The binder covered a largely helical surface of the bacterial penicillinase repressor, where exposed leucine, methionine and phenylalanine side chains were bordered by charged residues. The starting design, an 85-residue minibinder, laid two helices across this surface. Every structure and every effect on binding described here was computed, not measured.

Target sequence: MPQLKESELEVLRILWEQGPQKPAEIQEQFAWIIENGTLRSVLRGLVESGHATREKQGKAYFYRASASKRNMLSKMFRRMADVFTGGSPAELITQLVQAEKLSPDEIEQLRQIAQDEPKRPKKKQRK

Starting binder sequence: PSPDDAINYIGALLFALLARLLERLMPTMSPAERERMIRAFKSMAREFLVMIRSGDGEGEEEVAEALEFADALDDAEEERRRRRR

Predicted complex (target, then binder):
């Protein structure tokens, strides 16, 4: 995926700070002047790339950031696992812990990010 | 600590670890693999940075440092291309 442009990042900032917003509200909060047509093109691109979703309520579309911080981090972890290890999140974790000493809690958090949806929280007391 | 604080910390740690791993593995990669990995890393780091800046900003400095590191890897890759004459 190519880099997000400055306008795309500004939209995402506004959506994460303010929650769901209409285009007019987003335009008002931009750090610089952006034309309505340009903003709508940026919003369309963000929806197409999966960084935002939209929902029609009444006569207006509301846009929101698609992923929680956790979901975004999980997607990134999987993409890196694809590149680094041919798709094995467990192998990536193994390589990461070899590169740096990590606490058991840090390892568990990385494992949860790699798996996205553990069935339930694990208890740490195998010692 | 809130769930957002925990995820910001783990995200910053992940980027730092990935940057070190990437640096270690770069010499064994083809030029195409290096470019793809650096680009993917930078794209994801920028997205995460925007997200943590929307809150308390915890972990922002660490992720920004990882981006600076990725820029240095890009510079090294560009210099490697320059060896062709």
């Amino acid at each position: 995926m190519p880099q997000l442009k400055e306008s795309e990042l500004e939209v995402l900032r506004i959506l994460w700070e303010q929650g769901p917003q209409k285009p007019a509200e987003i335009q008002e909060q931009f750090a610089w002047i952006i034309e309505n047509g340009t903003l709508r093109s940026v919003l369309r691109g963000l929806v197409e790339s999966g960084h935002a979703t939209r929902e029609k309520q009444g006569k207006a579309y509301f846009y929101r950031a698609s992923a929680s911080k956790r979901n975004m981090l999980s997607k990134m972890f999987r993409r890196m696992a694809d590149v680094f290890t041919g798709g094995s999140p467990a192998e990536l974790i193994t390589q990461l812990v070899q590169a740096e000493k990590l606490s058991p809690d840090e390892i568990e958090q990385l494992r949860q990010i790699a798996q996205d949806e553990p069935k339930r929280p694990k208890k740490k007391q195998r010692k | 600590p809130s769930p957002d604080d925990a995820i910001n910390y783990i995200g910053a740690l992940l980027f730092a670890l990935l940057a070190r791993l990437l640096e270690r593995l770069m010499p064994t990669m083809s030029p195409a693999e290096r470019e793809r990995m650096i680009r993917a890393f930078k794209s994801m780091a920028r997205e995460f940075l925007v997200m943590i800046r929307s809150g308390d900003g915890e972990g922002e400095e660490e992720v920004a440092e990882a981006l600076e590191f990725a820029d240095a890897l890009d510079d090294a890759e560009e210099e490697r291309r320059r060896r062709r004459r």

Each step made one or more replacements in the binder and compared the variant with the incumbent, the best design up to that point. Replacements were carried forward only when their variant became the incumbent.

In step 1, the predicted binding call for Leu17 to Trp, Leu22 to Phe and Arg53 to Glu was a loss. The leucines, both on the first helix, had rested against target Leu96, Glu100, Leu102 and Phe84, while loop residue Arg53 had only grazed target Glu17. The variant could not be placed reliably. Bulkier rings may have crowded the interface, but no replacement could be singled out.

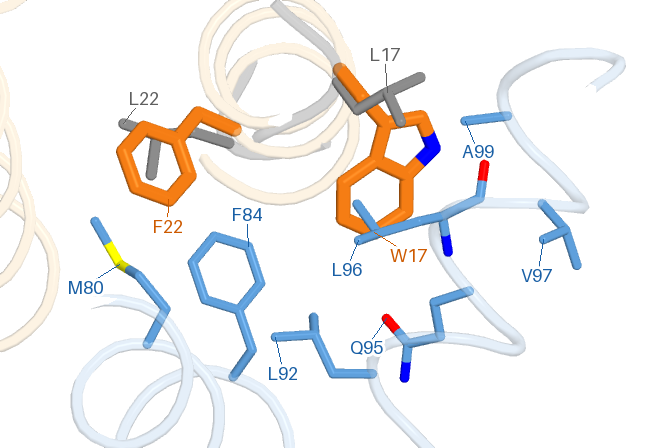
Leu17 to Trp and Leu22 to Phe, overlaid on the earlier pose near target Phe84 and Leu96, with old side chains gray, new ones orange and target residues blue. These views use one predicted model apiece and draw its polar contacts as dashes; the discussion ignores those that don't recur across predictions.

When step 2 applied Ile7 to Ala, Leu13 to Val and Phe15 to Tyr, predicted binding went down. These first-helix residues had contacted target Lys69, Arg70 and Leu73, target Leu102 and Glu106, and target Met76, respectively. No dependable pose emerged, so the effects of shortening two side chains and adding a hydroxyl could not be separated.

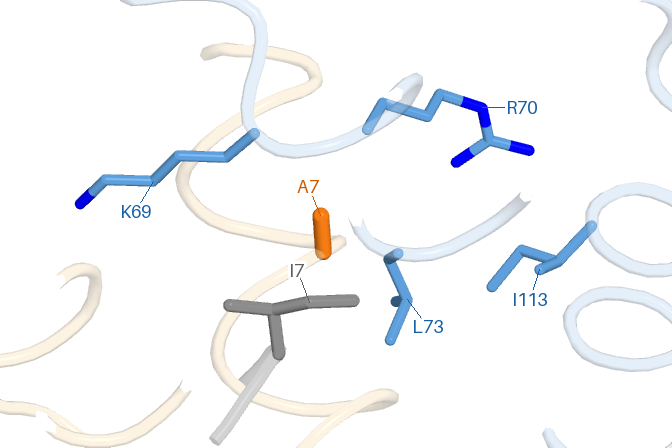
Ile7 to Ala beside target Lys69, Arg70, Leu73 and Ile113.

In terms of modelled binding, Phe15 to Asp in step 3 fell far behind the incumbent. The ring had lain against target Met76, and the variant had no trustworthy pose. A short, charged side chain probably gave up that nonpolar contact and was costly to shield from water.

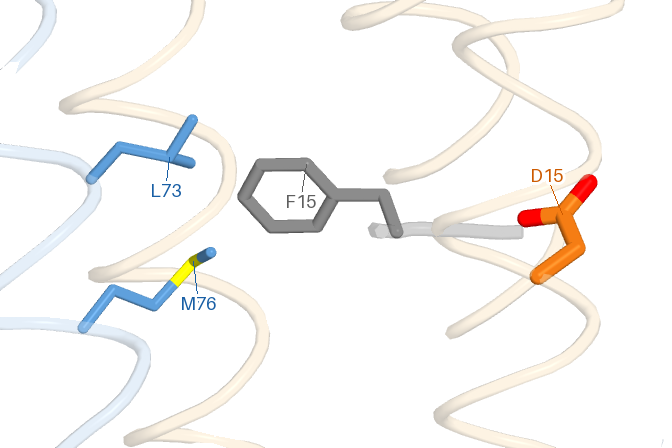
Phe15 to Asp, overlaid on the earlier pose near target Leu73 and Met76.

The Leu13 to Arg variant of step 4 was greatly improved in predicted binding and became the incumbent. Leucine had touched target Leu102 and Glu106. Arginine gave up the former but kept the latter and added a salt bridge to it, suggesting that this acidic edge suited a long, positive side chain. Farther away, binder Arg53 gained a salt bridge to target Glu10 and a backbone hydrogen bond with target Arg13.

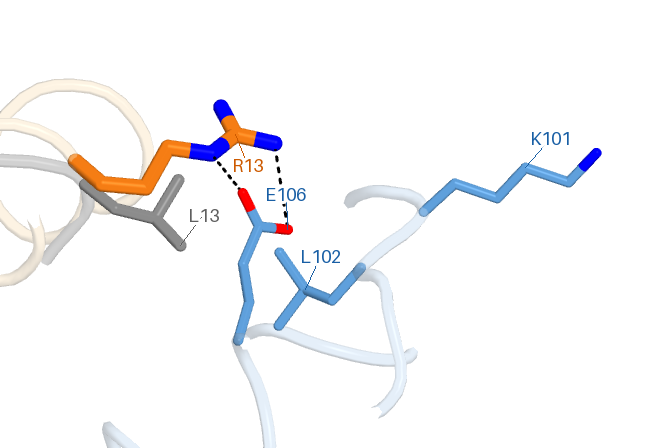
Leu13 to Arg beside target Lys101, Leu102 and Glu106.

Introducing Ile7 to Trp in step 5 gave much looser predicted binding. Tryptophan retained isoleucine's contacts with target Lys69 and Arg70 and also reached target Leu73 and Ile113. However, binder Ile10 lost target Leu110, and binder Glu47 lost its packing against target Lys5 and Leu9. The large ring may have gained its contacts by unsettling the fit elsewhere.

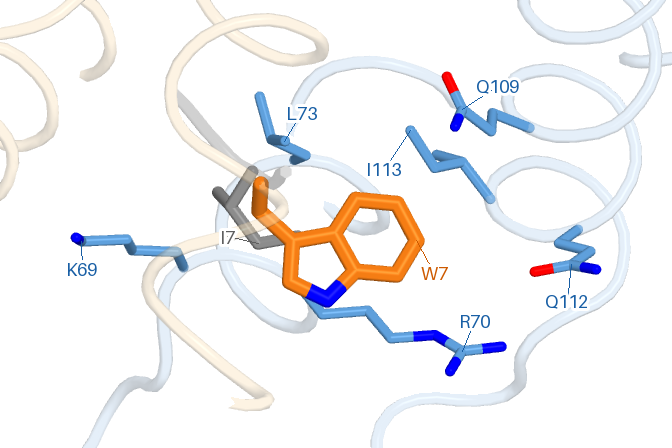
Ile7 to Trp among target Lys69, Arg70, Leu73 and Ile113.

For Val50 to Ala in step 6, the computed binding call was a large loss. On the second helix, valine had sat against target Glu6, Leu9 and Glu10, whereas alanine reached only Leu9. Binder Arg53 also lost its salt bridge and backbone hydrogen bond, so the valine branch may have helped seat the neighboring loop.

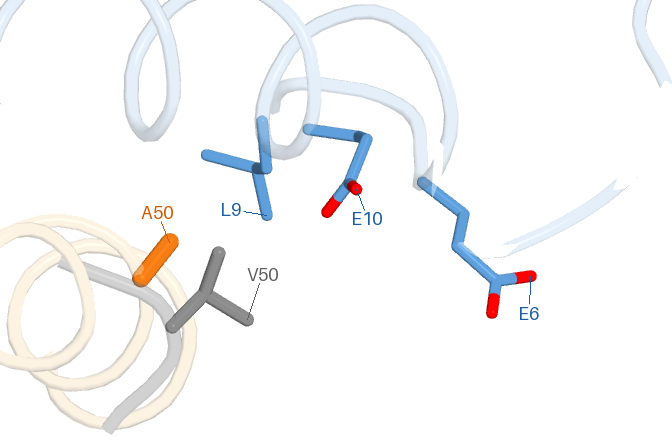
Val50 to Ala beside target Glu6, Leu9 and Glu10.

With Ile10 to Val, Leu22 to Glu and Arg53 to Val applied in step 7, predicted binding dropped sharply. The variant had no reliable placement. It shortened a side chain that had met target Gln109 and Leu110, put a charge where leucine had met target Phe84, and removed the arginine paired with target Glu10. Any of these could have contributed.

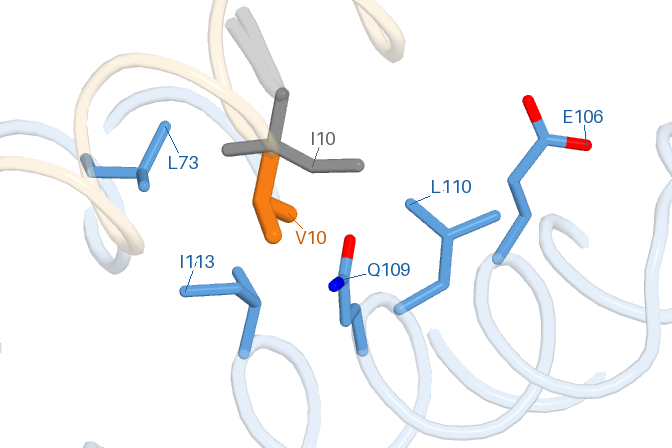
Ile10 to Val near target Gln109, Leu110 and Ile113.

In step 8, Ile7 to Leu, Ala40 to Tyr and Glu47 to Tyr were a setback from the incumbent in modelled binding. Position 7 kept its partners, but the pose shifted. On the second helix, Tyr40 met target Arg79 and Met80 instead of Val83, while Tyr47 exchanged salt bridges to target Lys5 and Arg79 for packing against target His51 and Met72. Binder Met44 lost target Arg79 and Met80, as though the new rings had displaced it.

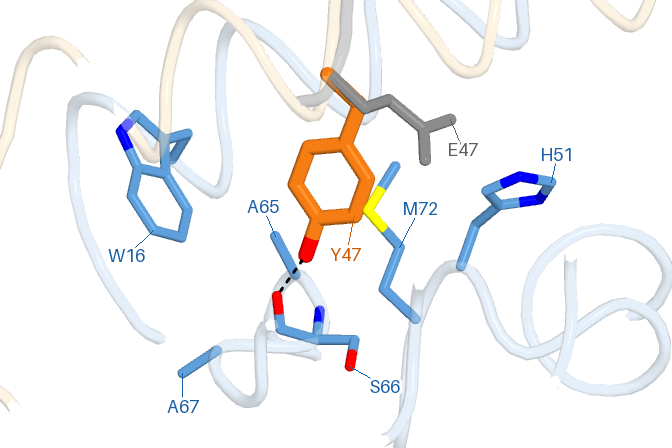
Glu47 to Tyr near target His51 and Met72, with the old binder overlaid on the new pose.

The Gly11 to Pro variant of step 9 was severely impaired in predicted binding. Proline packed against target Leu73, which glycine had only brushed, but binder Ile7, Tyr9 and Ile10 lost contacts with target Lys69, Glu106 and Leu110, respectively. Proline cannot donate a backbone hydrogen bond and probably distorted the first helix.

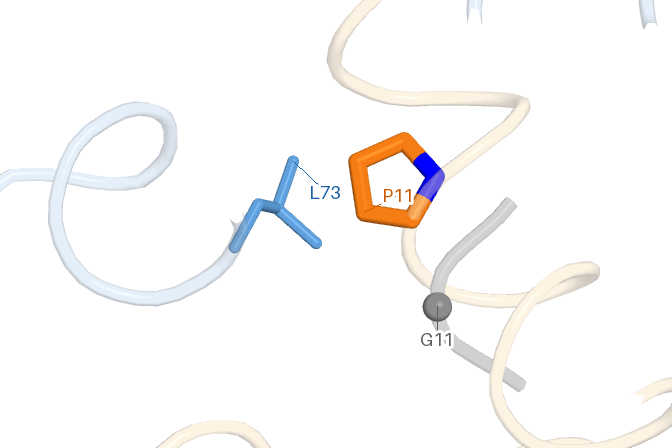
Gly11 to Pro beside target Leu73.

Introducing Arg46 to Gln in step 10 loosened predicted binding greatly. This second-helix arginine had made only marginal contact with target Glu6, and glutamine had no stable partner, which hardly explained so large an effect. Binder Arg53 again lost its links to target Glu10 and Arg13, so positive charge near this acidic patch may have mattered indirectly.

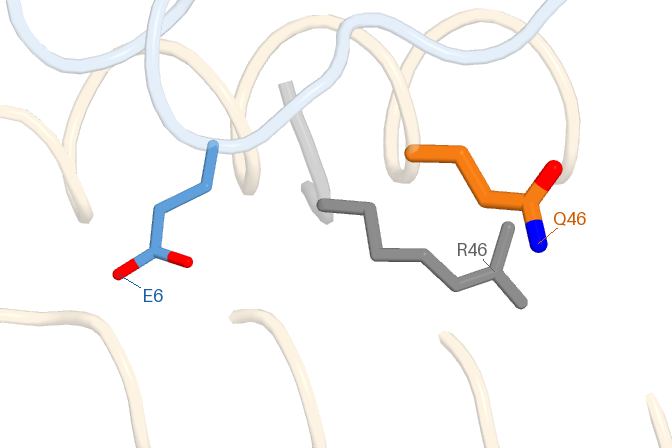
Arg46 to Gln near target Glu6.

In step 11, the predicted binding call for Ala6 to Ile, Ile7 to Thr and Leu17 to Ala was a gain, and the variant became the incumbent. Position 6 still only skimmed target Gln109. Thr7 kept target Lys69 and traded Arg70 for Leu73, while Ala17 kept target Glu100 and traded Leu102 for Leu96. Binder Arg13 added a salt bridge to target Glu100 and a hydrogen bond to the backbone of target Lys101. A smaller residue one turn away may have given the arginine room, although no replacement was isolated.

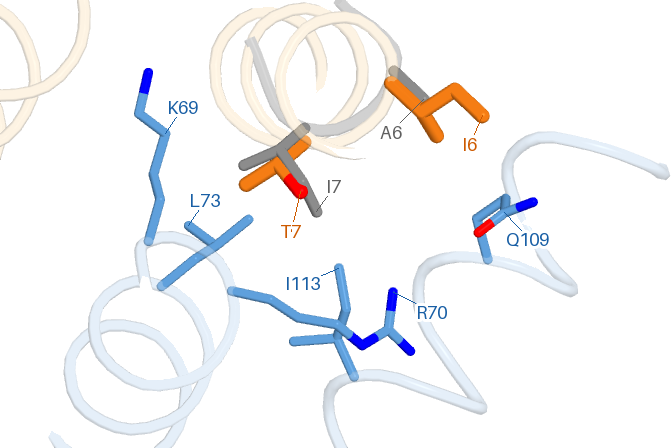
Ile7 to Thr and Ala6 to Ile near target Lys69, Leu73 and Gln109.

When step 12 applied Thr7 to Val, Arg13 to Lys and Ala17 to Leu, computed binding fell steeply. Val7 added contact with target Arg70, and Leu17 with target Leu102. Lys13 kept the salt bridge to target Glu106 but lacked arginine's bonds to target Glu100 and Lys101. Positive charge alone may have been insufficient, since arginine can donate hydrogen bonds in more directions, but the other replacements confounded the comparison.

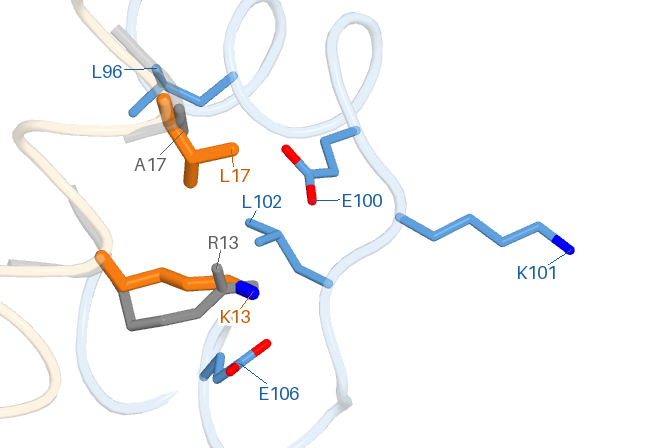
Arg13 to Lys and Ala17 to Leu near target Glu100, Lys101, Leu102 and Glu106.

In terms of predicted binding, Ser54 to Gly in step 13 was a long way behind the incumbent. This loop serine had hydrogen-bonded to target Arg13 and Glu17, whereas glycine merely grazed Glu17. Losing the hydroxyl, perhaps together with added loop flexibility, was a plausible cause.

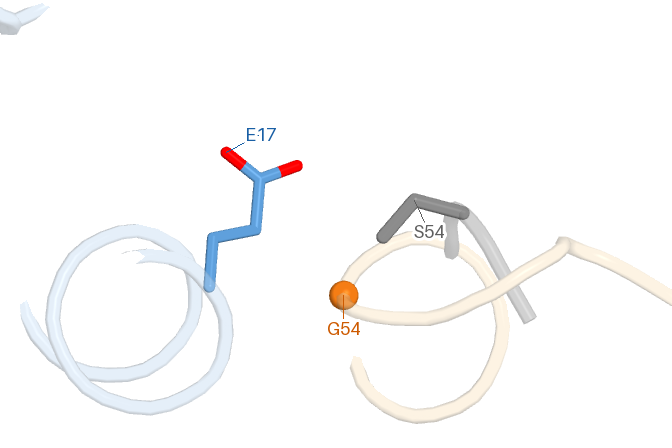
Ser54 to Gly near target Glu17, with the old binder overlaid on the new pose.

The step 14 variant, carrying Ala17 to Leu, Arg20 to Lys and Ser54 to Ala, was heavily impaired in modelled binding. Lys20 preserved the salt bridge to target Glu100, and Leu17 added target Leu102, but Ala54 lacked serine's hydrogen bonds. Binder Arg13, Leu14 and Phe15 also lost packing against target Glu106, Leu110 and Met76, respectively. The result was consistent with a role for the hydroxyl without isolating it.

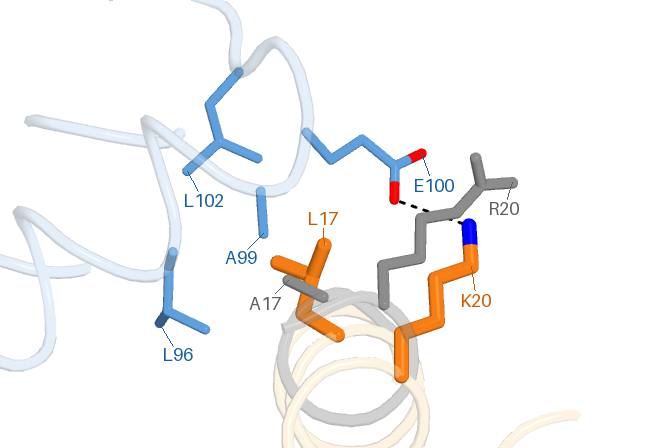
Ala17 to Leu and Arg20 to Lys near target Leu96, Glu100 and Leu102.

Introducing Ala40 to Thr, Met44 to Leu and Glu47 to Ser in step 15 tightened predicted binding, and this variant became the incumbent. Thr40 stayed against target Val83, while Leu44 kept target Arg79 and Met80 and added Met76. Ser47 made only light contacts, so glutamate's salt bridges to target Lys5 and Arg79 were dispensable in this combination, as was the one from binder Arg13 to target Glu100. Better nonpolar packing may have compensated, since binder Arg13 and Ala17 gained target Leu102 and binder Leu18 gained target Leu92.

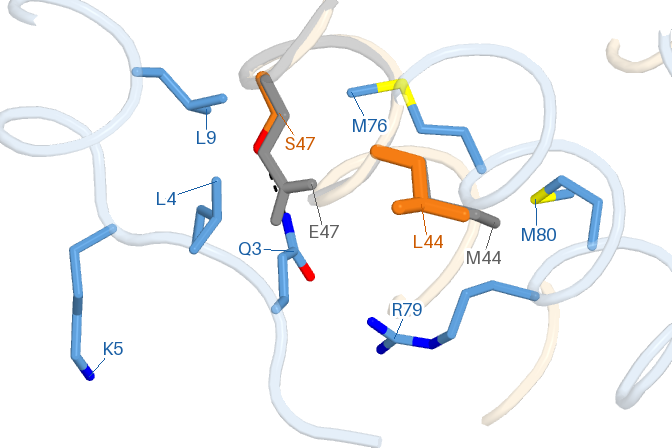
Met44 to Leu and Glu47 to Ser near target Lys5, Met76, Arg79 and Met80.

In step 16, the computed binding call for Asp4 to His, Arg36 to Phe and Leu44 to Met was a loss. His4 gave up aspartate's contact with target Lys69, Phe36 packed against target Val83, which arginine had scarcely reached, and Met44 kept leucine's partners. Binder Arg53 lost its salt bridge to target Glu10. These mixed changes did not identify a single cause.

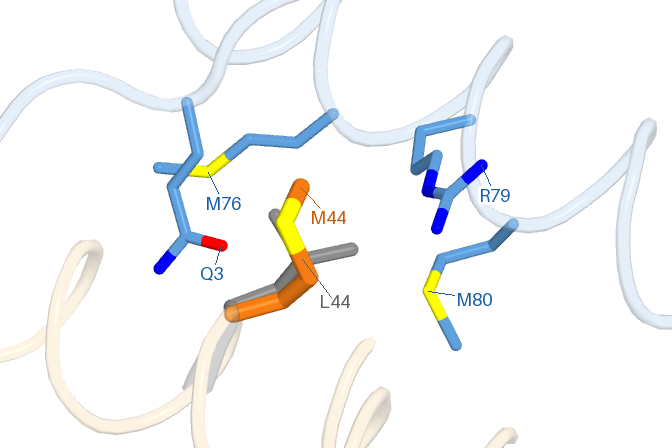
Leu44 to Met beside target Met76, Arg79 and Met80.

With Ile10 to Ser, Gly11 to Lys and Phe15 to Trp applied in step 17, predicted binding went far down. Ile10 had rested on target Glu106, Gln109 and Leu110, Gly11 had lain close to target Leu73, and Phe15 had covered target Met76. No credible pose was found. Lost nonpolar surface, a charge beside leucine and a larger ring were all possible causes.

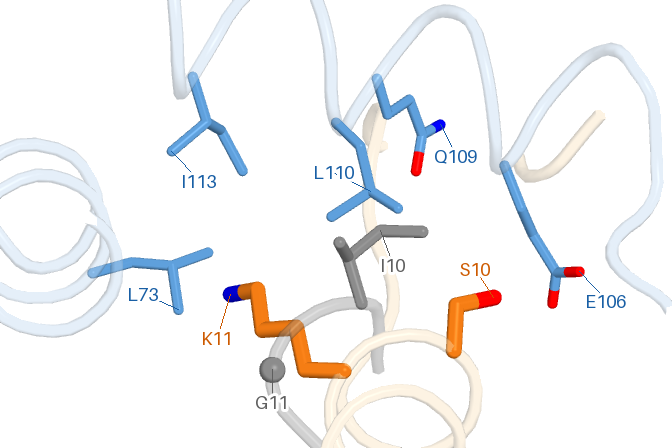
Ile10 to Ser and Gly11 to Lys near target Leu73, Glu106, Gln109 and Leu110.

The best design overall came from step 15. It had a confidently modelled interface and far better predicted binding than the start, and it carried Ala6 to Ile, Ile7 to Thr, Leu13 to Arg, Leu17 to Ala, Ala40 to Thr, Met44 to Leu and Glu47 to Ser.

Final binder sequence: PSPDDITNYIGARLFAALARLLERLMPTMSPAERERMIRTFKSLARSFLVMIRSGDGEGEEEVAEALEFADALDDAEEERRRRRR

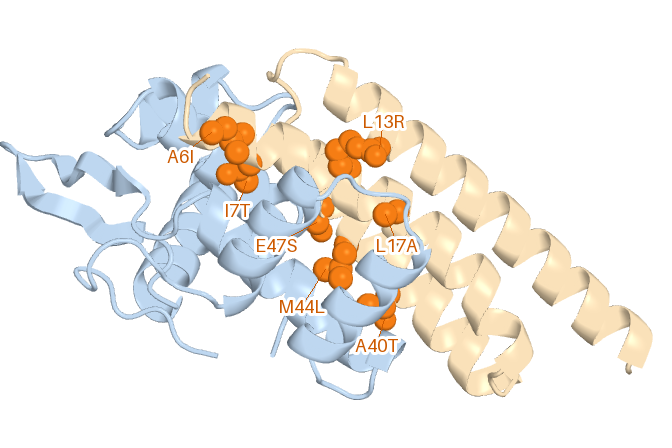
The whole final complex, with the target pale blue, the binder pale orange and side chains that differ from the start as orange spheres.

Overall, the predictions favored a nonpolar center with polar contacts at its edges. Binder Ile10, Leu14, Phe15, Leu18, Leu21, Leu22, Leu25, Met37, Phe41, Leu44 and Phe48 covered the surface around target Leu73, Met76, Phe77, Met80, Phe84 and Leu110, although only Phe15 was tested alone. The clearest preference was for arginine at binder position 13, facing target Glu106. At the other edge, the models favored binder Val50 against target Glu6, Leu9 and Glu10, Arg46 nearby, and the Ser54 hydroxyl at target Glu17. The salt bridge from binder Arg53 to target Glu10 was also lost in several weaker-ranked variants. Modest side chains at binder positions 7, 17, 40 and 47 were favored, but only in combination. The predictions argued against tryptophan at binder position 7, proline at 11, aspartate at 15, glutamine at 46 and the trimming of Val50 or Ser54.